Shaping a nanobody against the phosphocarrier protein HPr

The starting design was a 124-residue nanobody that sat against helix and strand residues of its target, the bacterial phosphocarrier protein HPr from the Terrabacteria group. Every structure and binding effect described here was predicted by computation, not measured.

Target sequence: MIETTVTIREKVGLHARPAADLVQLAAKLPCRITVEAGGKKADAKSILQVMALGIKFGQDLTVRADGEGEAAALEQIVALLGAEQ

Starting nanobody: QVQLVESGGGSVQAGGSLRLSCAASGSTISDYIMAWFRQAPGKGREGVAVIATTINYADAVKGRFTISQDNAKNTLYLQMNSLKPEDTAMYYCAAEKIIYDDGSGYSYPTTVYWGQGTQVTVSS

Backbone model:
């Protein structure tokens, strides 16, 4: 299991990154992906859980990958979160 | 595959309580991630509470609302206490089943099923 923390830094406030984009990427990955913000945890493969996090500008989002290919999976998730600035 | 019907909404004064119910049919809710969402006029739909491996609440309702389910009755509940005018919204029940590929960790999100909603109006 590996993890990293990403701070959401959209200049004009939080552009809602569609929870669908994160979930679609996570669904293709071969390991468990969890995200955490504001003391709440969510399975990144669940649209209901991700939507319920209420991710906002300036929040730290912790991403955890656990299983086969976890390093590559974490790298892809972090890249998605950075590319949608 | 699952049908959801919400009930228990209504009008109440601030400080009051309501209990919402979501009756499910067509499938057993124990197989689903169950959640309540709400939508105020002119706003997007936002999460209120979700039951999955853990239970999470929106910050605005934490300590006031309690999500629960009764698998024998195939029903999801939302107990809403200390209601505020800002809780005024249409409340929706939602169900999601995630199918993981055997042994690989890949998943196939199925469909999110939504109820028609039940209105909650809180007057000051």
């Amino acid at each position: 299991m590996i993890e990293t923390t990403v701070t959401i830094r959209e200049k004009v406030g939080l552009h809602a990154r569609p929870a669908a984009d994160l979930v679609q990427l996570a669904a293709k990955l071969p390991c468990r992906i969890t995200v955490e913000a504001g003391g709440k945890k969510a399975d990144a493969k669940s649209i209901l859980q991700v939507m319920a996090l209420g991710i906002k500008f300036g929040q730290d989002l912790t991403v955890r990958a656990d299983g086969e290919g976890e390093a590559a999976a974490l790298e892809q998730i972090v890249a998605l979160l950075g590319a949608e600035q | 595959q699952v049908q959801l019907v919400e009930s228990g909404g209504g009008s109440v004064q601030a400080g009051g309580s309501l209990r919402l119910s979501c009756a499910a049919s067509g499938s057993t809710i124990s197989d689903y991630i169950m959640a309540w969402f709400r939508q105020a006029p002119g706003k997007g739909r936002e999460g209120v509470a979700v039951i999955a491996t853990t239970i999470n609440y929106a910050d605005a309702v934490k300590g006031r609302f309690t999500i629960s389910q009764d698998n024998a009755k195939n029903t999801l509940y939302l107990q809403m206490n200390s209601l505020k005018p800002e809780d005024t919204a249409m409340y929706y029940c939602a169900a999601e089943k995630i199918i993981y590929d055997d042994g690989s960790g890949y998943s196939y999100p199925t469909t999110v099923y939504w109820g028609q909603g039940t209105q909650v109006t809180v007057s000051s």

Numbering is sequential along each chain and follows no antibody scheme. The binder surrounded target L48 with I33 of CDR1, framework residues F37 and W114, and A94, E96 and V112 of CDR3. Its CDR2 met target K40, K41, Q49 and A52, while the middle of CDR3 reached target D43, K45 and the stretch from A27 to P30. Each variant below carried swaps in the binder and was compared with the best design so far, the incumbent.

When E96V, I98V and V112E were applied to CDR3, predicted binding weakened sharply. No reliable pose emerged. E96 had hydrogen-bonded to target S46 and the backbone of I47 and L48, while I98 had touched S46 and V112 had touched L48. Losing those bonds and placing a charge beside a leucine could both have hurt.

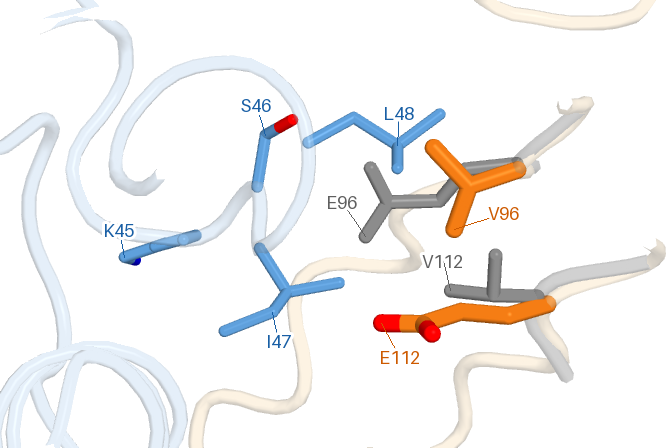
E96V and V112E are laid onto the earlier pose near target K45 to L48, with old side chains gray, new ones orange and target residues blue. Only one of the repeated predictions is pictured each time, with dashes for its possible hydrogen bonds; the text follows the consensus of the predictions, so the two can differ.

In terms of predicted binding, T53D, E96I and T110G together were a long step backward. The variant could not be placed with confidence. T53 in CDR2 and T110 in CDR3 had made no lasting contacts, so suspicion fell on the loss of E96, although that swap was not isolated.

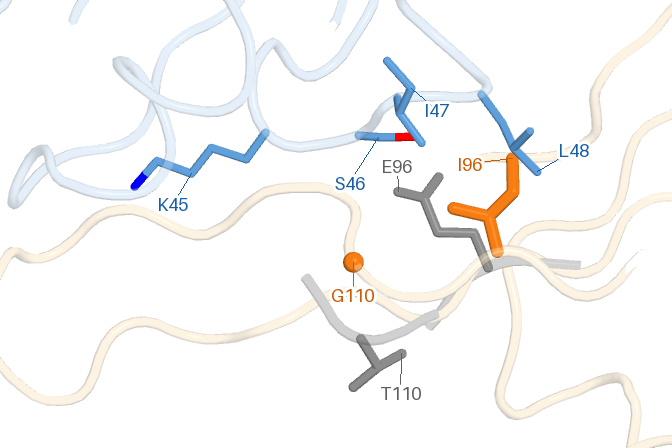
E96I and T110G are laid onto the earlier pose, with target K45 to L48.

Relative to the incumbent, the CDR3 swap G105W was predicted to bind worse. The glycine backbone had hydrogen-bonded to target K45, and with tryptophan the pose became uncertain. Glycine fits tight spaces and unusual backbone angles, either of which may have mattered here.

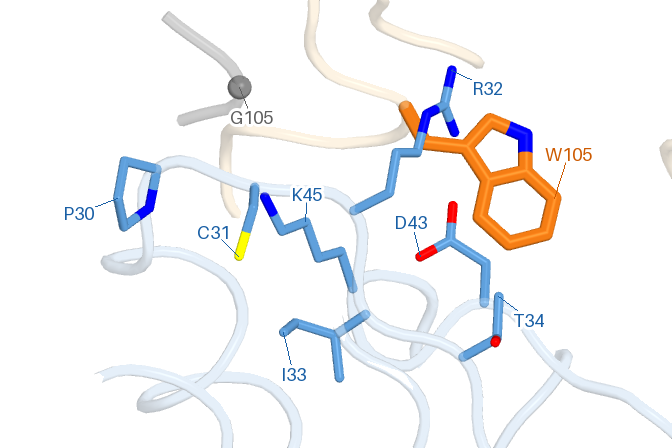
G105W is laid onto the earlier pose near target P30, R32, D43 and K45.

Y106L in CDR3 left computed binding about flat, and the incumbent stayed. Tyrosine had rested against target K28, L29 and P30. Leucine kept L29 and P30, suggesting that the aromatic ring was dispensable.

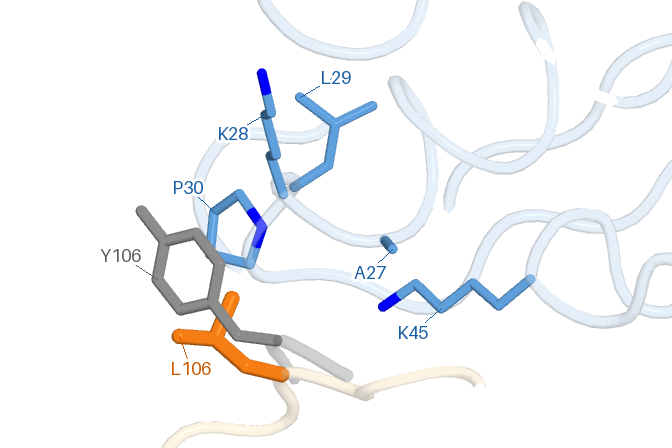
Y106L is shown with target A27 to P30 and K45.

According to the prediction, the V112I variant bound much like the incumbent, and it was not kept. The larger side chain retained target L48 and also reached I47. The site accepted another hydrophobic residue, but the added contact brought no clear benefit.

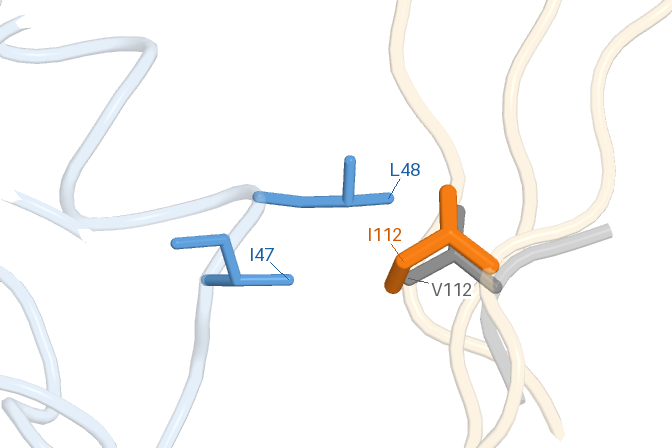
V112I is shown with target I47 and L48.

With P109S in CDR3, predicted binding went up, and this variant became the incumbent. Neither proline nor serine made steady contact with the target. However, neighboring Y108 now lay against target D43 and K45 and hydrogen-bonded to D43, taking over from binder Y100, while I98 left target S46. Removing proline's backbone constraint probably let the loop present a different tyrosine.

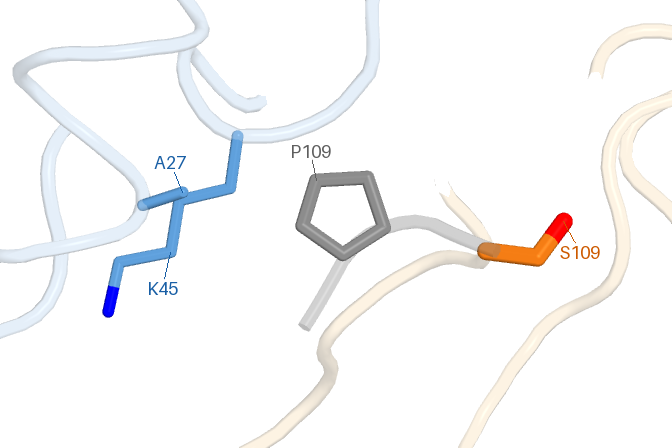
P109S is shown with target A27 and K45.

When I33V and A35G in CDR1 were combined with V112D, modelled binding weakened greatly. All three original residues had bordered target L48, A35 only marginally, and the variant had no dependable pose. The swaps plausibly thinned the hydrophobic pocket and put a charge in it, though their shares could not be separated.

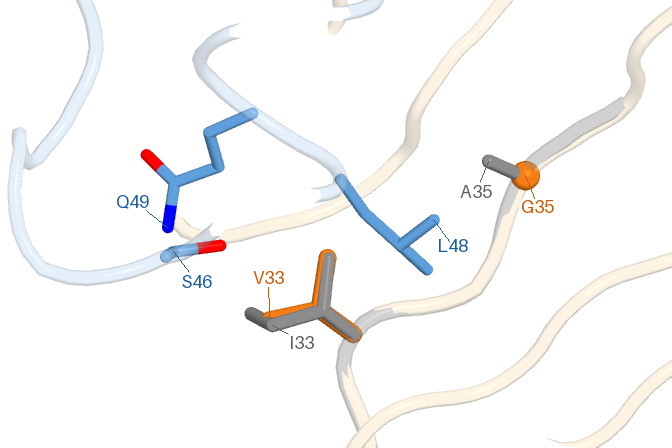
I33V and A35G are laid onto the earlier pose near target S46, L48 and Q49.

For predicted binding, Y57W in CDR2 was a step backward. The backbone of Y57 had hydrogen-bonded to target K40, which tryptophan only grazed. Since the bond came from the main chain, the larger ring may have acted indirectly by disturbing that segment.

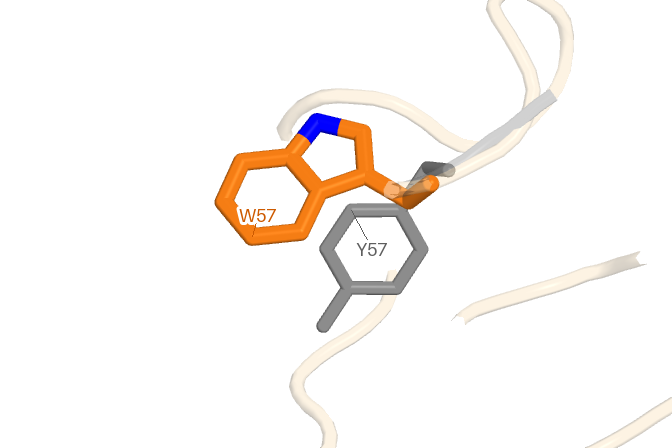
Y57W is shown with no target residue close enough to draw.

Compared with the incumbent, Y108H was expected to bind worse. Tyrosine had hydrogen-bonded to target D43 and lain across D43, K45 and S46. Histidine instead made a backbone hydrogen bond to target Q49, in a different pose. Its shorter side chain presumably could not reproduce the reach of tyrosine's ring and hydroxyl.

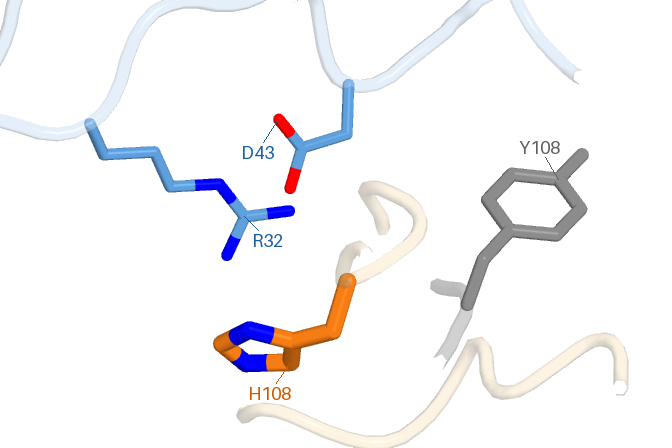
Y108H is shown near target R32 and D43, with the old binder laid onto the new pose.

E96R sent computed binding far down. No trustworthy pose remained. A carboxylate can accept hydrogen bonds from target S46 and from the backbone at I47 and L48, where a helix begins. Arginine is longer, positive and a hydrogen-bond donor, so it was probably a poor match.

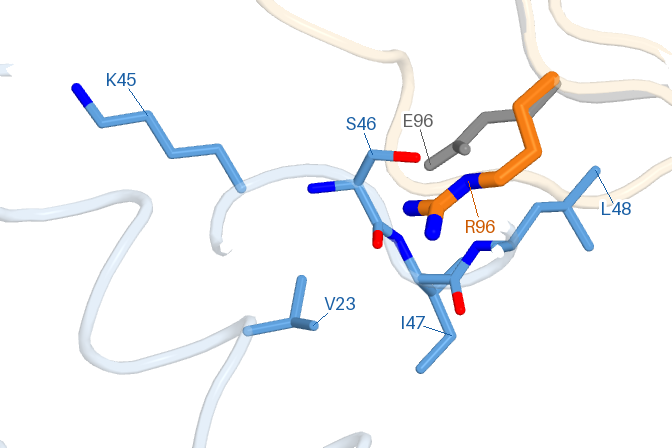
E96R is laid onto the earlier pose near target V23 and K45 to L48.

According to the prediction, the E96L variant bound far worse than the incumbent. Its placement was also unresolved. Leucine offered hydrophobic surface for target L48 but no side-chain hydrogen bonds. Alongside the valine, isoleucine and arginine variants, this suggested that the site depended on glutamate's acceptor chemistry.

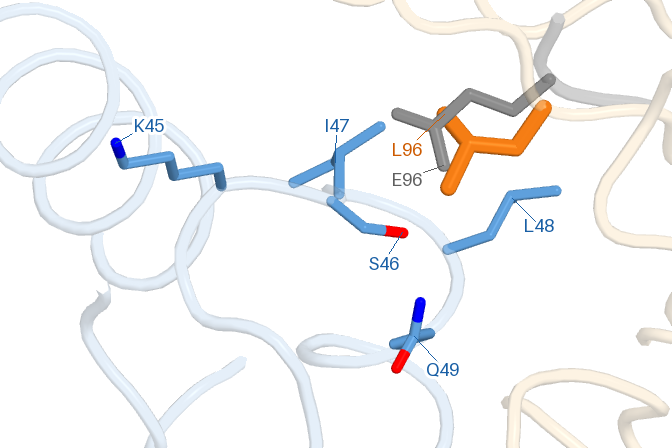
E96L is laid onto the earlier pose near target K45 to Q49.

With T53L, T54E and Y106L made together, predicted binding rose, and all three were carried forward. In CDR2, L53 settled against target A42 and D43, where threonine had found no steady partner. E54 lay more fully against target K41, perhaps helped by their opposite charges. L106 only brushed target R32 and K45, much as tyrosine had by then brushed D43 and K45. The new CDR2 contacts offered a likely explanation, but no single swap could be credited.

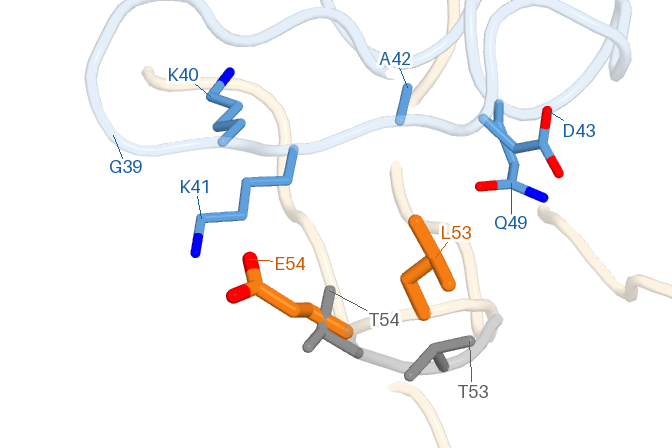
T53L and T54E are shown with target G39 to D43 and Q49.

When A52G was applied to CDR2, modelled binding strengthened, giving a new incumbent. Glycine gave up most of alanine's contact with target Q49, but the backbone of binder L53 gained a hydrogen bond to that residue. Removing the methyl group may have provided the room or flexibility for this bond.

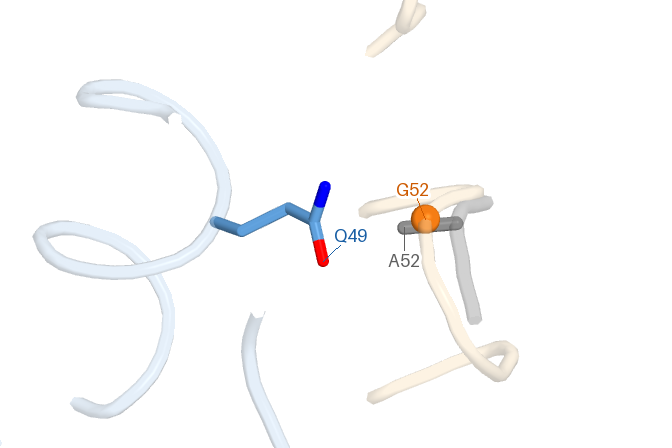
Binder A52G is shown with target Q49.

In terms of predicted binding, Y57D, D59W and L106Q together were a large step backward. Both the backbone bond from Y57 and the salt bridge from D59 to target K40 disappeared. In a shifted pose, W59 met target K40, A52 and L53 and bonded to the K41 backbone, while Q106 reached target K28. Other contacts formed too, but binder V50 and L53 lost their packing. The new contacts apparently did not repay the disruption of CDR2.

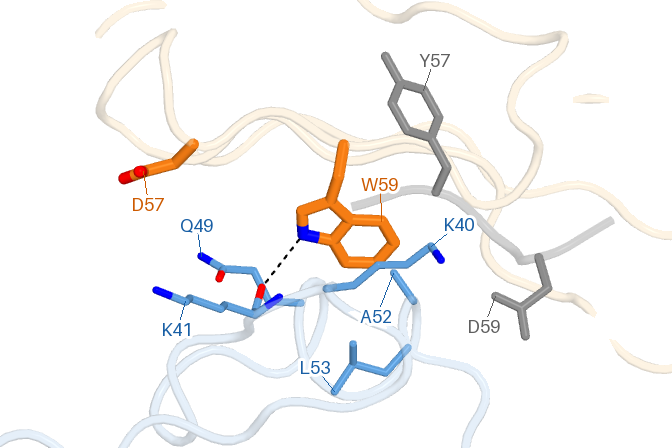
D59W and Y57D are shown near target K40, K41, A52 and L53, with the old binder laid onto the new pose.

Relative to the incumbent, Y108K was predicted to bind worse. Lysine held none of tyrosine's contacts, despite the negative charge on target D43. Binder I98, Y100 and G105 resumed their starting contacts. As with histidine, the result suggested that tyrosine's shape and hydroxyl held the more favorable arrangement.

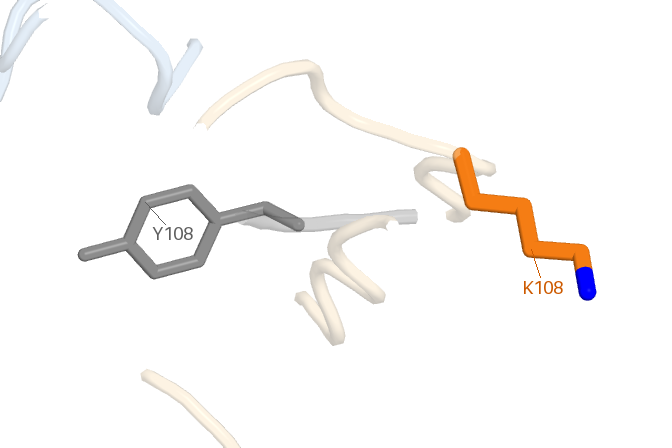
Y108K is shown with the old binder laid onto the new pose and no target residue close enough to draw.

I33F brought computed binding steeply down. Phenylalanine met target Q49 in place of L48, and binder V112 also lost L48, although A35 gained contact with it. The ring was probably too bulky to preserve the pocket's fit.

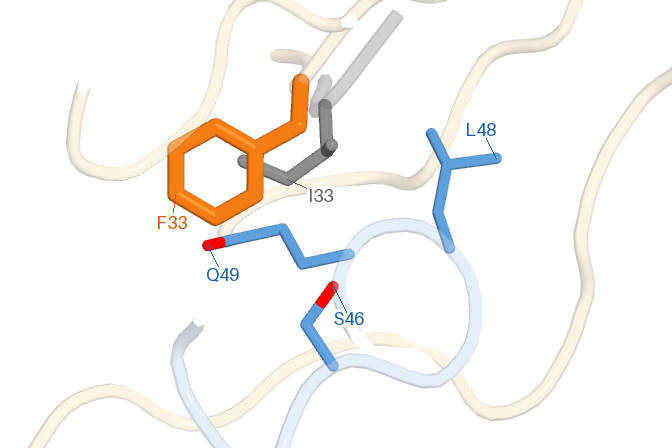
Binder I33F is shown with target S46, L48 and Q49.

The prediction had the Y57K variant binding far worse than the incumbent. The backbone bond to target K40 vanished, and binder L53 lost its hold on target A42, D43 and Q49. Tryptophan, aspartate and lysine had now all accompanied loss of the K40 bond, so a role for tyrosine in supporting CDR2 fitted better than charge repulsion alone.

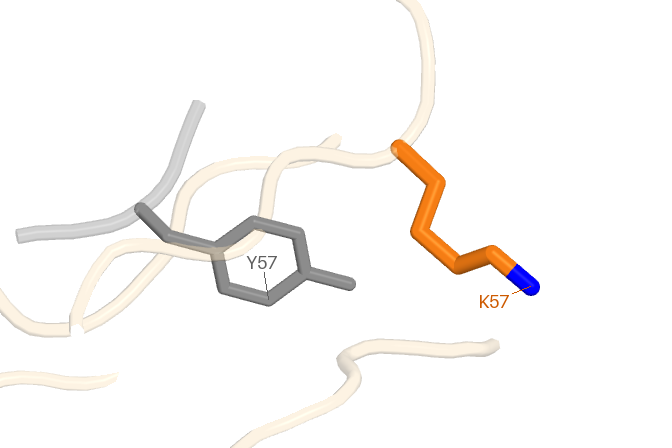
Y57K is shown with the old binder laid onto the new pose and no target residue within drawing range.

With N56G in CDR2, predicted binding went down. Asparagine had leaned on target K40 and hydrogen-bonded to the backbone of K41. Glycine did neither, and binder E54 lost its own bond to that backbone, suggesting that N56 also steadied its neighbors.

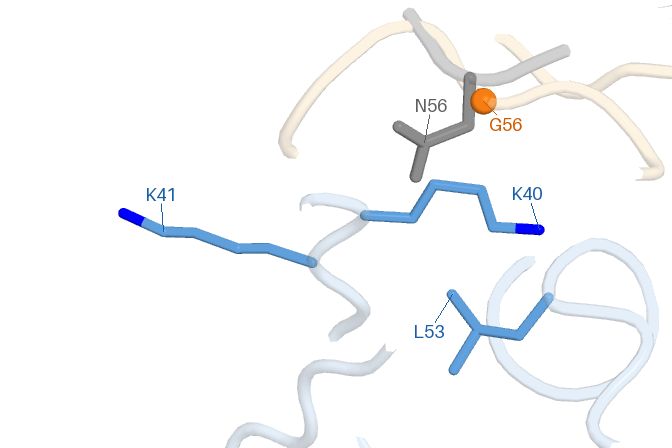
N56G is shown with target K40, K41 and L53.

The best design overall carried A52G, T53L, T54E, Y106L and P109S. It was predicted to bind far better than the start, with a confidently modelled interface.

Final nanobody: QVQLVESGGGSVQAGGSLRLSCAASGSTISDYIMAWFRQAPGKGREGVAVIGLEINYADAVKGRFTISQDNAKNTLYLQMNSLKPEDTAMYYCAAEKIIYDDGSGLSYSTTVYWGQGTQVTVSS

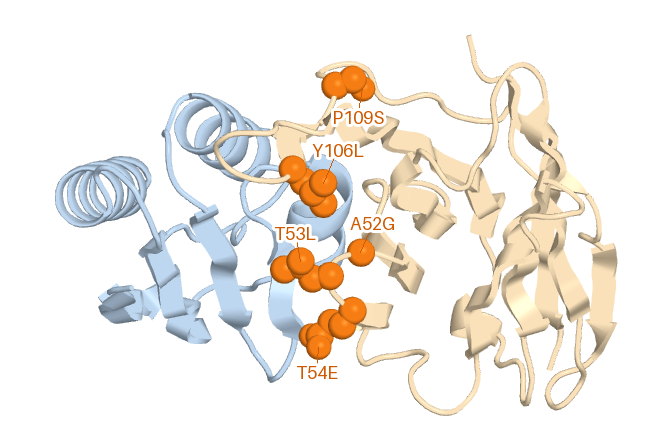
The whole final complex is shown with the target pale blue, the binder pale orange and the side chains that differ from the start as orange spheres.

Against this target, the predictions favored a close hydrophobic pocket around target L48, formed by binder I33, F37, A94 and V112, with isoleucine tolerated at 112. Beside it they favored glutamate at 96, bonded to target S46 and the start of the helix, and tyrosine at 108 against target D43, K45 and S46, with serine preferred to proline at 109.

In CDR2 they favored glycine at 52, leucine and glutamate together at 53 and 54, and retention of N56, Y57 and the acidic D59 along target K40 and K41. They argued against hydrophobic or positive residues at 96, a bulky ring at 33, tryptophan at 105, glycine at 56, and replacing the tyrosine at 57 or 108. Acidic residues at 112 and loss of D59 also looked unfavorable, although these were tried only alongside other swaps.